Sequence edits in a minibinder against an Auraticoccus PE domain-containing protein

The target is a PE domain-containing protein from Auraticoccus, or possibly one domain of it.

Target sequence: MTDPSNITVDPGAIRDFARFLDAQGRRLERIRARMSESERRRPDFGAHPSAAAAERQHARAVSSAVEASTRLAVRHEELVAGTEELAKQYADLSELNRAASDEITAVMEQGAERA

Starting binder sequence: MSEEEKEELEEIKEFAASFSEEKPPSKKGIFNPEILEIAEYIKDVGTGFLEIFISKIEKGEASEKILRAAKKIIEVLKDLQKEVEKELEKEES

The predicted pose of the binder on its target:
Amino acid sequence: MTDPSNITVDPGAIRDFARFLDAQGRRLERIRARMSESERRRPDFGAHPSAAAAERQHARAVSSAVEASTRLAVRHEELVAGTEELAKQYADLSELNRAASDEITAVMEQGAERA
Amino acid sequence: MSEEEKEELEEIKEFAASFSEEKPPSKKGIFNPEILEIAEYIKDVGTGFLEIFISKIEKGEASEKILRAAKKIIEVLKDLQKEVEKELEKEES
């Protein structure tokens, strides 16, 4: 049962969240750019035989992180797009609820007058 | 709001709150420190979800579409968090 006097949900909140996500996406891209630069740089691990193994472990870890960051970027773009679509649907739904409430009120007043 | 919708909203709030309360990793010797920055990014997205989206939805009537979308946002945040945890585990060996 819907109370027609209730305040509709604020569609601005969804749009504000989408804007926030867009800013966070730019932050993520800056981090990823630095990871790509770090992948090209080789730290000095020394000349000891164990240093070669550490160098290979470092290279694998950085490459894995770069690949994971690419998957994260794809998921983030999906989040932005989904939130923007939700903001549109939410605004449309809020408009429909207001119009339906006005129509119901008019019908009830019309009925009371005839009775 | 239906009782089922109230329960779903409370679950969403609990997840978002626990997400923002999570301690950041503080491991020395991490080969790729940008992973820590990504962990902070994910925490900030979760905090923003709570403060910007959830807190303002409480002013009005939540619809089934809105609650379903909020659950999808949570699923994406969980996926992002899992990816970062996997990368941190690879570095914490």
């Amino acid at each position: 049962m819907t109370d027609p006097s209730n305040i509709t949900v604020d569609p601005g909140a969804i749009r504000d969240f989408a804007r926030f996500l867009d800013a966070q996406g730019r932050r993520l891209e800056r981090i990823r750019a630095r990871m790509s630069e770090s992948e090209r740089r080789r730290p000095d691990f020394g000349a000891h035989p164990s240093a070669a193994a550490a160098e290979r472990q470092h290279a694998r870890a950085v490459s894995s992180a770069v690949e994971a960051s690419t998957r994260l970027a794809v998921r983030h773009e999906e989040l932005v797009a989904g939130t923007e679509e939700l903001a549109k649907q939410y605004a449309d739904l809020s408009e429909l609820n207001r119009a339906a409430s006005d129509e119901i009120t008019a019908v009830m007043e019309q009925g009371a007058e005839r009775a | 709001m239906s009782e089922e919708e109230k329960e779903e909203l409370e679950e969403i709030k609990e997840f978002a709150a626990s997400f923002s309360e999570e301690k950041p990793p503080s491991k020395k010797g991490i080969f790729n420190p940008e992973i820590l920055e990504i962990a902070e990014y994910i925490k900030d997205v979760g905090t923003g979800f709570l403060e910007i989206f959830i807190s303002k939805i409480e002013k009005g009537e939540a619809s089934e579409k809105i609650l379903r979308a909020a659950k999808k946002i949570i699923e994406v945040l969980k996926d992002l968090q899992k990816e970062v945890e996997k990368e941190l585990e690879k570095e914490e060996s």

All structures and effects on binding described here come from computation, not experiment.

If the binder is given the edit tyrosine 41 to methionine, it is predicted to bind the target better. In the binder's second helix, Tyr41 lies against target Gln24, Leu28 and His76 and hydrogen bonds to the histidine. Met41 gives up His76, keeps the other partners and adds target Arg27, while binder Asn32 gains a hydrogen bond to the backbone of target Ala61. A flexible nonpolar chain may fit here more easily than a rigid ring. This mutant becomes the parent, the design on which further edits are made.

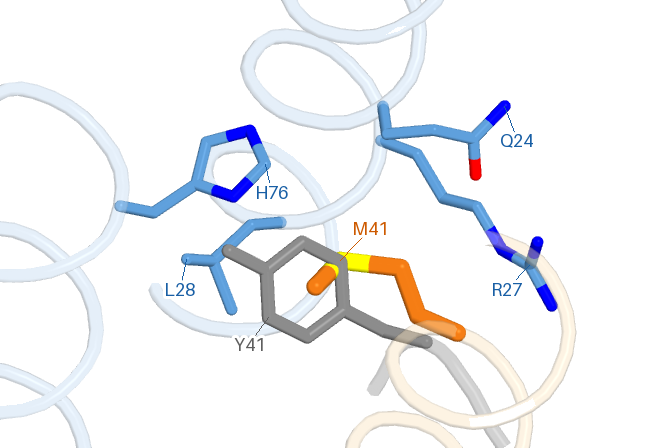
Tyrosine 41 (gray) to methionine (orange), with target Gln24, Arg27, Leu28 and His76 in blue. In every panel, a dashed line is a polar contact in that particular model; the discussion ignores those that don't recur across predictions.

The parent is changed by lysine 65 to aspartate, glutamate 83 to aspartate and valine 84 to threonine, and the predicted result is impaired binding. All lie in the third helix. Asp65 reaches target Gln89, but Asp83 trades the salt bridge with target Arg71 for one with Arg75 and leaves Leu72, which binder Thr84 only grazes. Poorer cover of this nonpolar leucine may contribute.

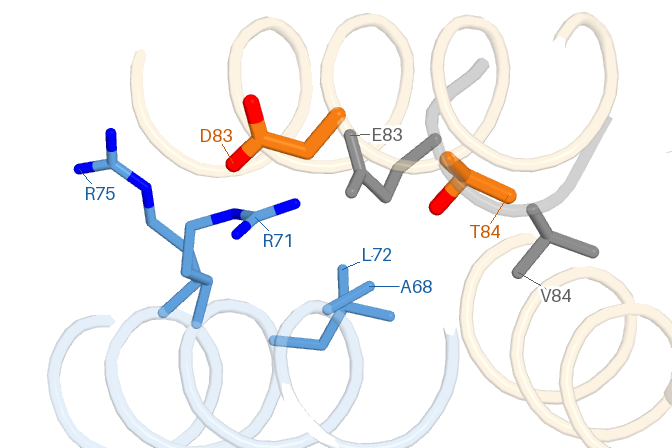
Glutamate 83 to aspartate and valine 84 to threonine, with target Ala68, Arg71, Leu72 and Arg75.

Versus the parent, a mutant with phenylalanine 49 to isoleucine, isoleucine 73 to tyrosine and valine 84 to leucine is predicted to bind far worse. The original side chains meet target Phe17, Leu79 and Leu72, respectively. The mutant cannot be placed reliably, so its contacts are unknown, although reshaping so much nonpolar surface could spoil the fit.

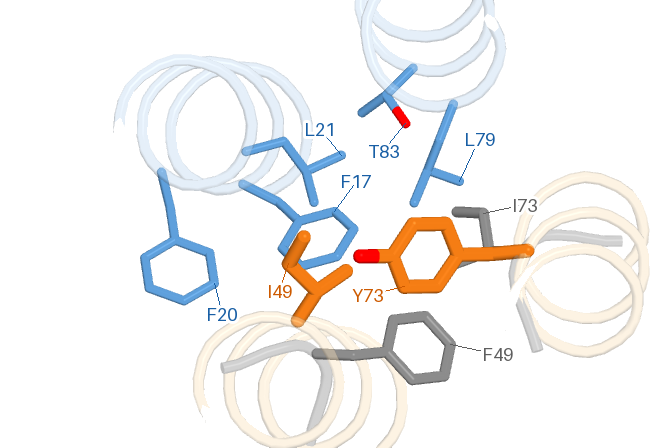
Isoleucine 73 to tyrosine and phenylalanine 49 to isoleucine, laid onto the parent's pose, with target Phe17, Phe20, Leu21, Leu79 and Thr83.

Following phenylalanine 49 to isoleucine and isoleucine 52 to lysine, the modelled complex shows greatly impaired binding. Both second-helix positions touch target Phe17 in the parent. Ile49 still does, but Lys52 finds no stable partner, the binder shifts, and its Val45 leaves target Leu21. A charge may be unwelcome beside this aromatic patch, though the two edits cannot be separated.

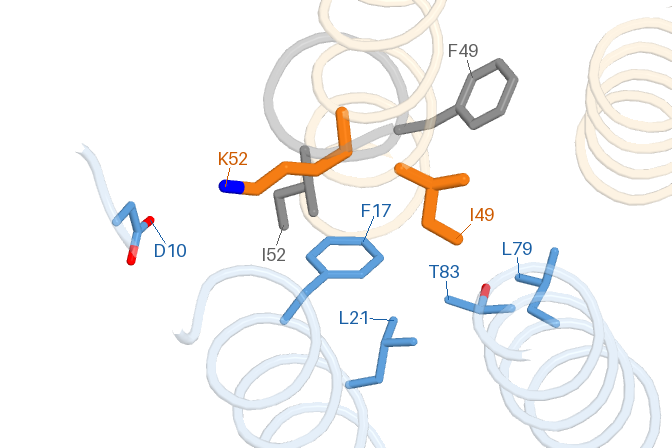
Isoleucine 52 to lysine and phenylalanine 49 to isoleucine, with the parent laid onto the new pose beside target Asp10, Phe17, Leu21, Leu79 and Thr83.

If the parent receives serine 63 to glutamine, leucine 80 to valine and glutamate 87 to phenylalanine, it is expected to bind worse. Loop position 63 has no lasting contact either way, and Val80 retains target Leu72 and Arg75. Late in the third helix, Phe87 adds target Ala65 but cannot keep glutamate's hydrogen bond to Ser64. The binder also shifts and loses the hydrogen bond from its Asn32, so weaker polar anchoring is a plausible cause.

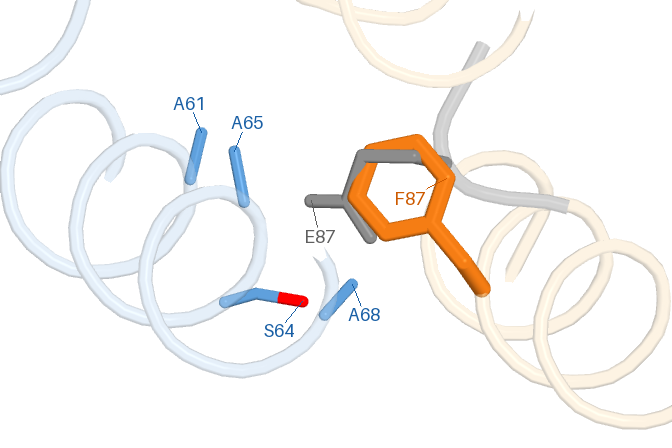
Glutamate 87 to phenylalanine, with target Ala61, Ser64, Ala65 and Ala68.

The parent is changed by phenylalanine 31 to valine and isoleucine 42 to methionine, with essentially no net effect on predicted binding. In the loop before the second helix, Val31 keeps target Ala61 and loses Gln57. Binder Ile42 only brushes target Leu72, and Met42 has no consistent partner. The ring at position 31 thus seems dispensable, but the parent is retained.

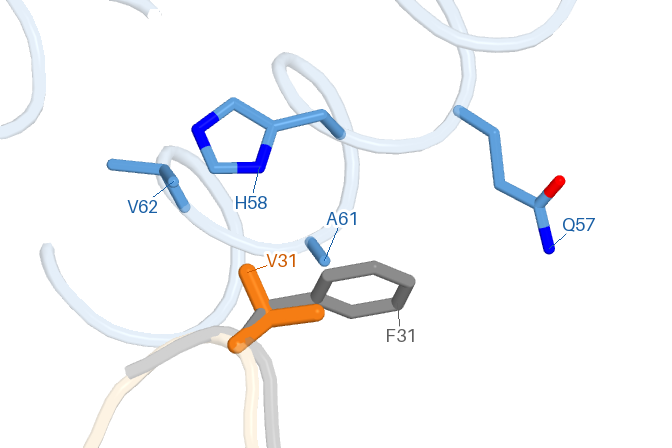
Phenylalanine 31 to valine, with target Gln57, His58, Ala61 and Val62.

Compared with the parent, the isoleucine 38 to serine mutant is expected to bind far worse. Ile38 projects from the second helix into a nonpolar cluster of target Leu28, Ile31 and Leu72. With serine, no trustworthy arrangement of the complex emerges. Because this edit stands alone, it shows that the position matters, presumably because a small polar group leaves the cluster unfilled.

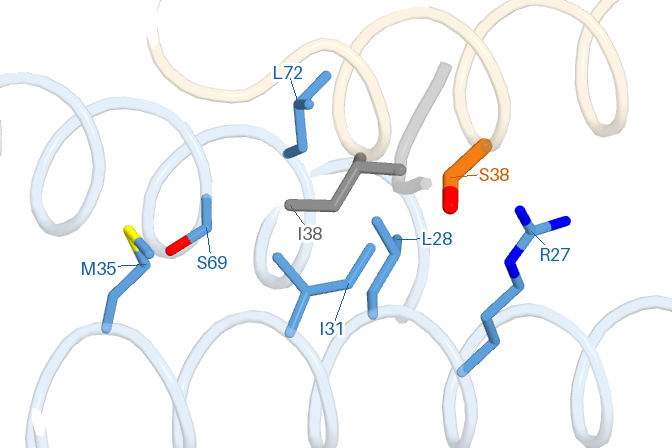
Isoleucine 38 to serine, with target Arg27, Leu28, Ile31, Met35, Ser69 and Leu72.

Following isoleucine 38 to tyrosine and alanine 62 to glutamine, the complex shows severely impaired binding in the prediction. Its geometry is again too uncertain to assign contacts. Binder Ala62 sits in a loop without a regular target partner, so suspicion falls on Tyr38, whose rigid, hydroxyl-tipped ring may not fit among target Leu28, Ile31 and Leu72.

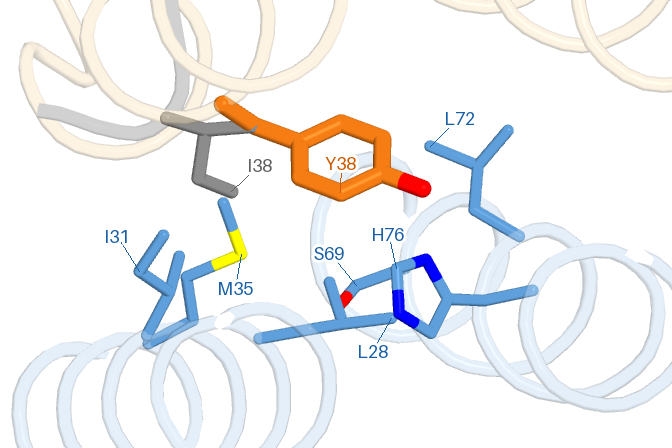
Isoleucine 38 to tyrosine, with target Leu28, Ile31, Met35, Ser69, Leu72 and His76.

Given glutamate 37 to alanine and phenylalanine 49 to histidine, the binder is predicted to bind far worse than the parent. Glu37, in the second helix, rests on target Ile31 and forms a salt bridge with Arg34. Alanine cannot supply that charge, and histidine offers target Phe17 a more polar ring. Either could be costly, but the mutant has no dependable placement from which to judge.

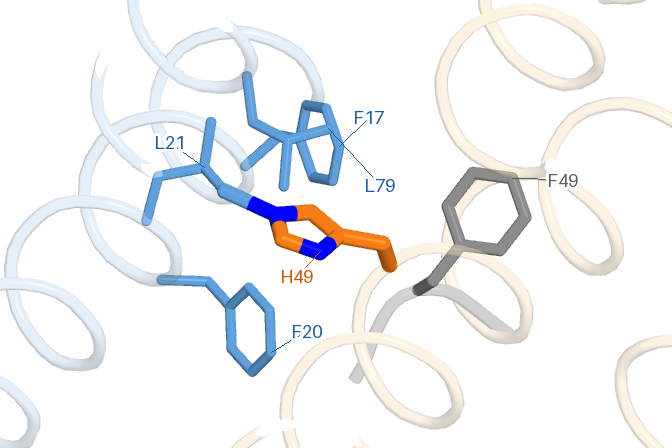
Phenylalanine 49 to histidine, with target Phe17, Phe20, Leu21 and Leu79.

The third helix is changed by glutamate 64 to alanine, glutamate 87 to lysine and glutamate 91 to aspartate, and computed binding falls below the parent's. Position 64 stays out of contact, and Asp91 loses a marginal touch on target Ala61. Lys87 preserves the hydrogen bond to target Ser64, but binder Lys90 loses its own. That loss, or the removal of negative charge near an arginine-rich target, may be responsible.

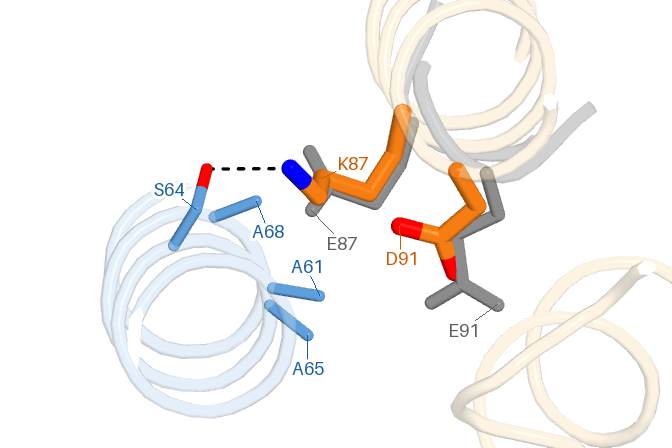
Glutamate 87 to lysine and glutamate 91 to aspartate, with target Ala61, Ser64, Ala65 and Ala68.

Versus the parent, a mutant with phenylalanine 31 to isoleucine and glutamate 61 to alanine is predicted to bind better. Binder Ile31 keeps target Ala61 and exchanges Gln57 for His58. Binder position 61, in the loop between the second and third helices, only skims the area around target Val9 before and after, while nearby binder Lys65 gains a hydrogen bond to target Gln89. Better seating of either loop could explain the gain. Both edits pass into the new parent.

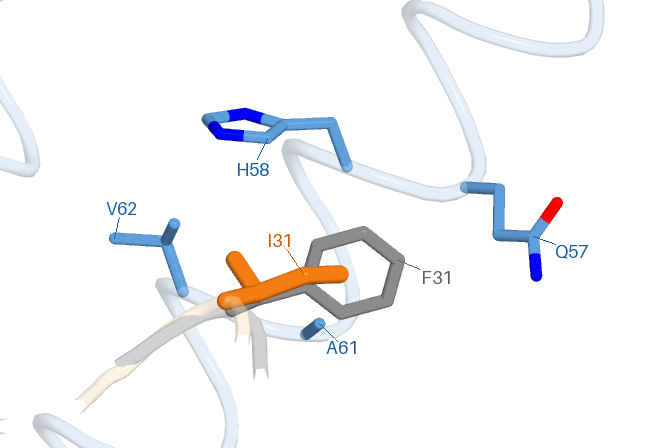
Phenylalanine 31 to isoleucine, with target Gln57, His58, Ala61 and Val62.

Following isoleucine 66 to methionine, valine 76 to glutamine and glutamate 83 to tryptophan, the modelled complex shows impaired binding. Along the third helix, Met66 adds target Ile14 to Val9 and Tyr90, whereas Gln76 keeps target Leu79 but loses Arg75. Trp83 spreads over target Ala68, Ser69 and Leu72 at the expense of the Arg71 salt bridge. The added packing apparently does not repay these losses.

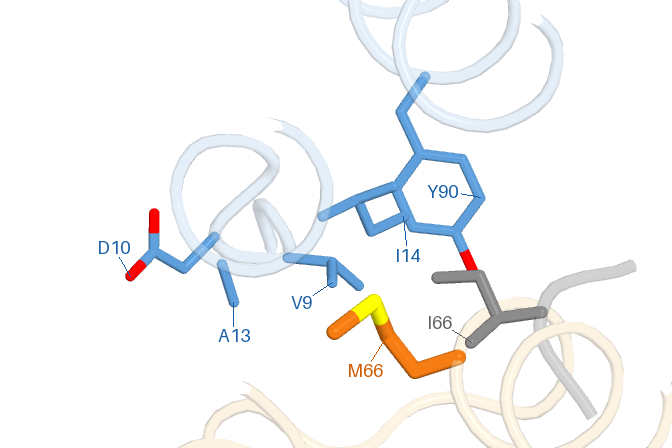
Isoleucine 66 to methionine, with target Val9, Asp10, Ala13, Ile14 and Tyr90.

If the parent is given glutamate 37 to aspartate and phenylalanine 49 to leucine, it is expected to bind far worse. The shorter Asp37 holds the salt bridge to target Arg34 but leaves target Ile31. Leu49 touches target Phe17, Leu79 and Thr83, yet binder Ile52 parts from target Asp16 and Phe20, and binder Phe53 from target Ile14. The Phe49 ring may help organize this patch, although its effect is not isolated.

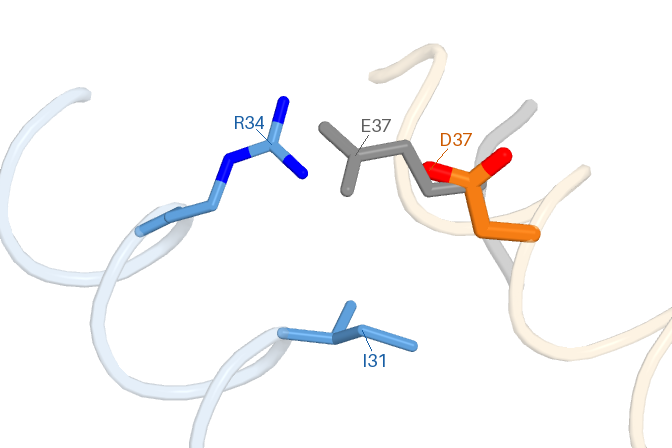
Glutamate 37 to aspartate, with target Ile31 and Arg34.

The parent is changed by lysine 56 to isoleucine, serine 63 to threonine and leucine 80 to methionine, and the predicted result is enhanced binding. Late in the second helix, Ile56 meets target Leu86, where lysine lay against Ala13. In the loop, Thr63 reaches target Leu93, which serine did not. In the third helix, Met80 keeps target Leu72 and Arg75 and extends to His76 and Leu79. Broader cover of the target's leucines plausibly outweighs contacts lost around its Asp16 and Phe20, but no single edit can be credited. This mutant becomes the parent.

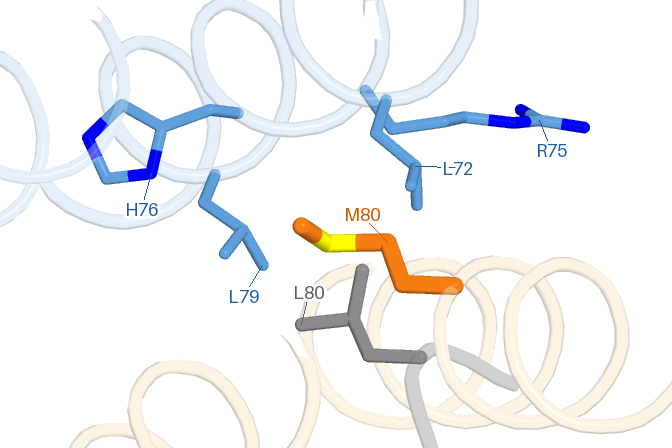
Leucine 80 to methionine, with target Leu72, Arg75, His76 and Leu79.

Against this parent, a mutant with isoleucine 35 to tryptophan, lysine 59 to tryptophan and glutamate 87 to phenylalanine is expected to bind far worse. At opposite ends of the second helix, Trp35 adds target Ala68 and Leu72 to Met35 and Ala65, and Trp59 moves from target Val9 to Ile7 and Thr8. Phe87 forfeits the hydrogen bond to target Ser64. Binder Ile31 loses target His58 and Ala61, and binder Asn32 its hydrogen bond, suggesting that the added bulk displaces their loop.

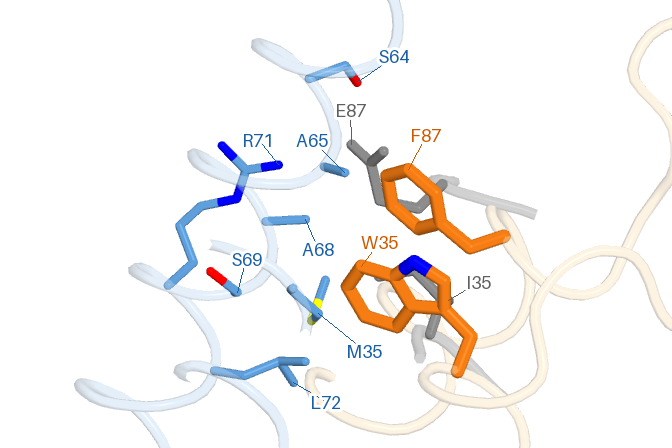
Isoleucine 35 to tryptophan and glutamate 87 to phenylalanine, with target Met35, Ser64, Ala65, Ala68, Ser69, Arg71 and Leu72.

Following isoleucine 38 to tryptophan and glycine 48 to isoleucine, the complex shows weaker computed binding. Trp38 keeps target Ile31 and Leu72 but leaves Leu28 for Met35, Ala65, Ala68 and Ser69. Further along the helix, Ile48 engages target Phe17 and Phe20, where glycine made almost no contact. Binder Ile35 loses target Met35 and Ala65, so the tryptophan may gain its surface by crowding out a neighbour.

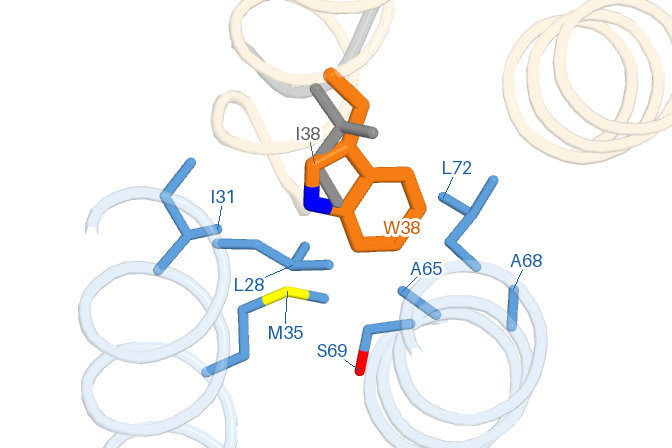
Isoleucine 38 to tryptophan, with target Leu28, Ile31, Met35, Ala65, Ala68, Ser69 and Leu72.

If the parent receives glutamate 37 to aspartate and glutamate 87 to lysine, it is predicted to bind worse. Asp37 here retains both target Ile31 and the Arg34 salt bridge. Lys87 still hydrogen bonds to target Ser64 but brings positive charge close to Arg71, and binder Lys90 again loses its bond to that serine. This loss recurs in both Lys87 mutants and may contribute, with repulsion possibly adding to it here.

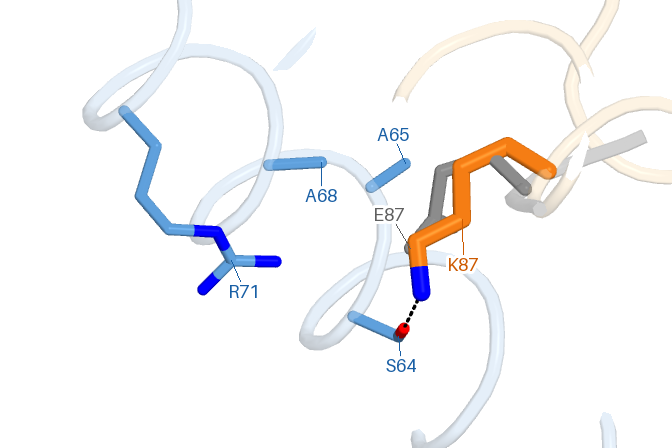
Glutamate 87 to lysine, with target Ser64, Ala65, Ala68 and Arg71.

The best design overall combines phenylalanine 31 to isoleucine, tyrosine 41 to methionine, lysine 56 to isoleucine, glutamate 61 to alanine, serine 63 to threonine and leucine 80 to methionine. It is predicted to bind far better than the starting binder, and its interface is modelled with confidence.

Final binder sequence: MSEEEKEELEEIKEFAASFSEEKPPSKKGIINPEILEIAEMIKDVGTGFLEIFISIIEKGAATEKILRAAKKIIEVLKDMQKEVEKELEKEES

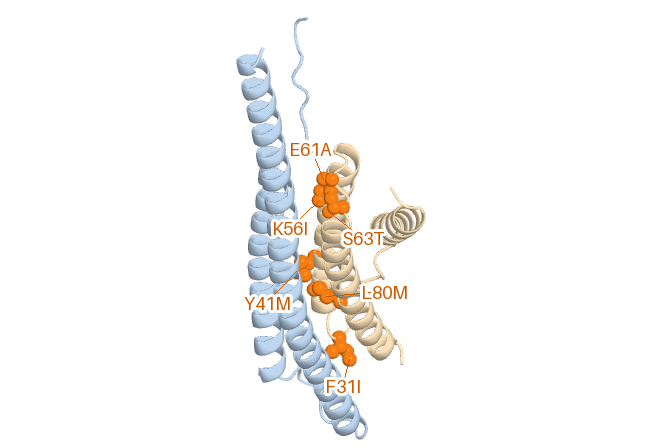
The final complex, with the target in pale blue, the binder in pale orange and side chains that differ from the start as orange spheres.

The predictions favor a binder that lays two helices along the target's nonpolar surface, mostly through medium-sized hydrophobic side chains. The clearest preferences, each supported by a lone edit, are isoleucine at binder position 38, facing target Leu28, Ile31 and Leu72, and methionine over tyrosine at 41. Phenylalanine is favored at 49, against target Phe17, since every mutant replacing it fares far worse, though always alongside other edits. Binder Ile31 and Ala61 are supported as a pair, and Ile56, Thr63 and Met80 as a group that extends cover of target Leu86, Leu93 and Leu79.

Around this core, the predictions favor keeping glutamate at binder positions 37, 83 and 87, opposite target Arg34, Arg71 and Ser64, although that evidence also comes from combined edits. The hydrogen bonds from binder Asn32 and Lys90 appear worth preserving as well. The changes to avoid are a small polar residue at 38 and, less certainly, lysine at 52 or 87 and large aromatic residues at 35, 38, 59, 73, 83 or 87. Several such rings touch more of the target than the residues they replace, yet the mutants carrying them are predicted to bind worse.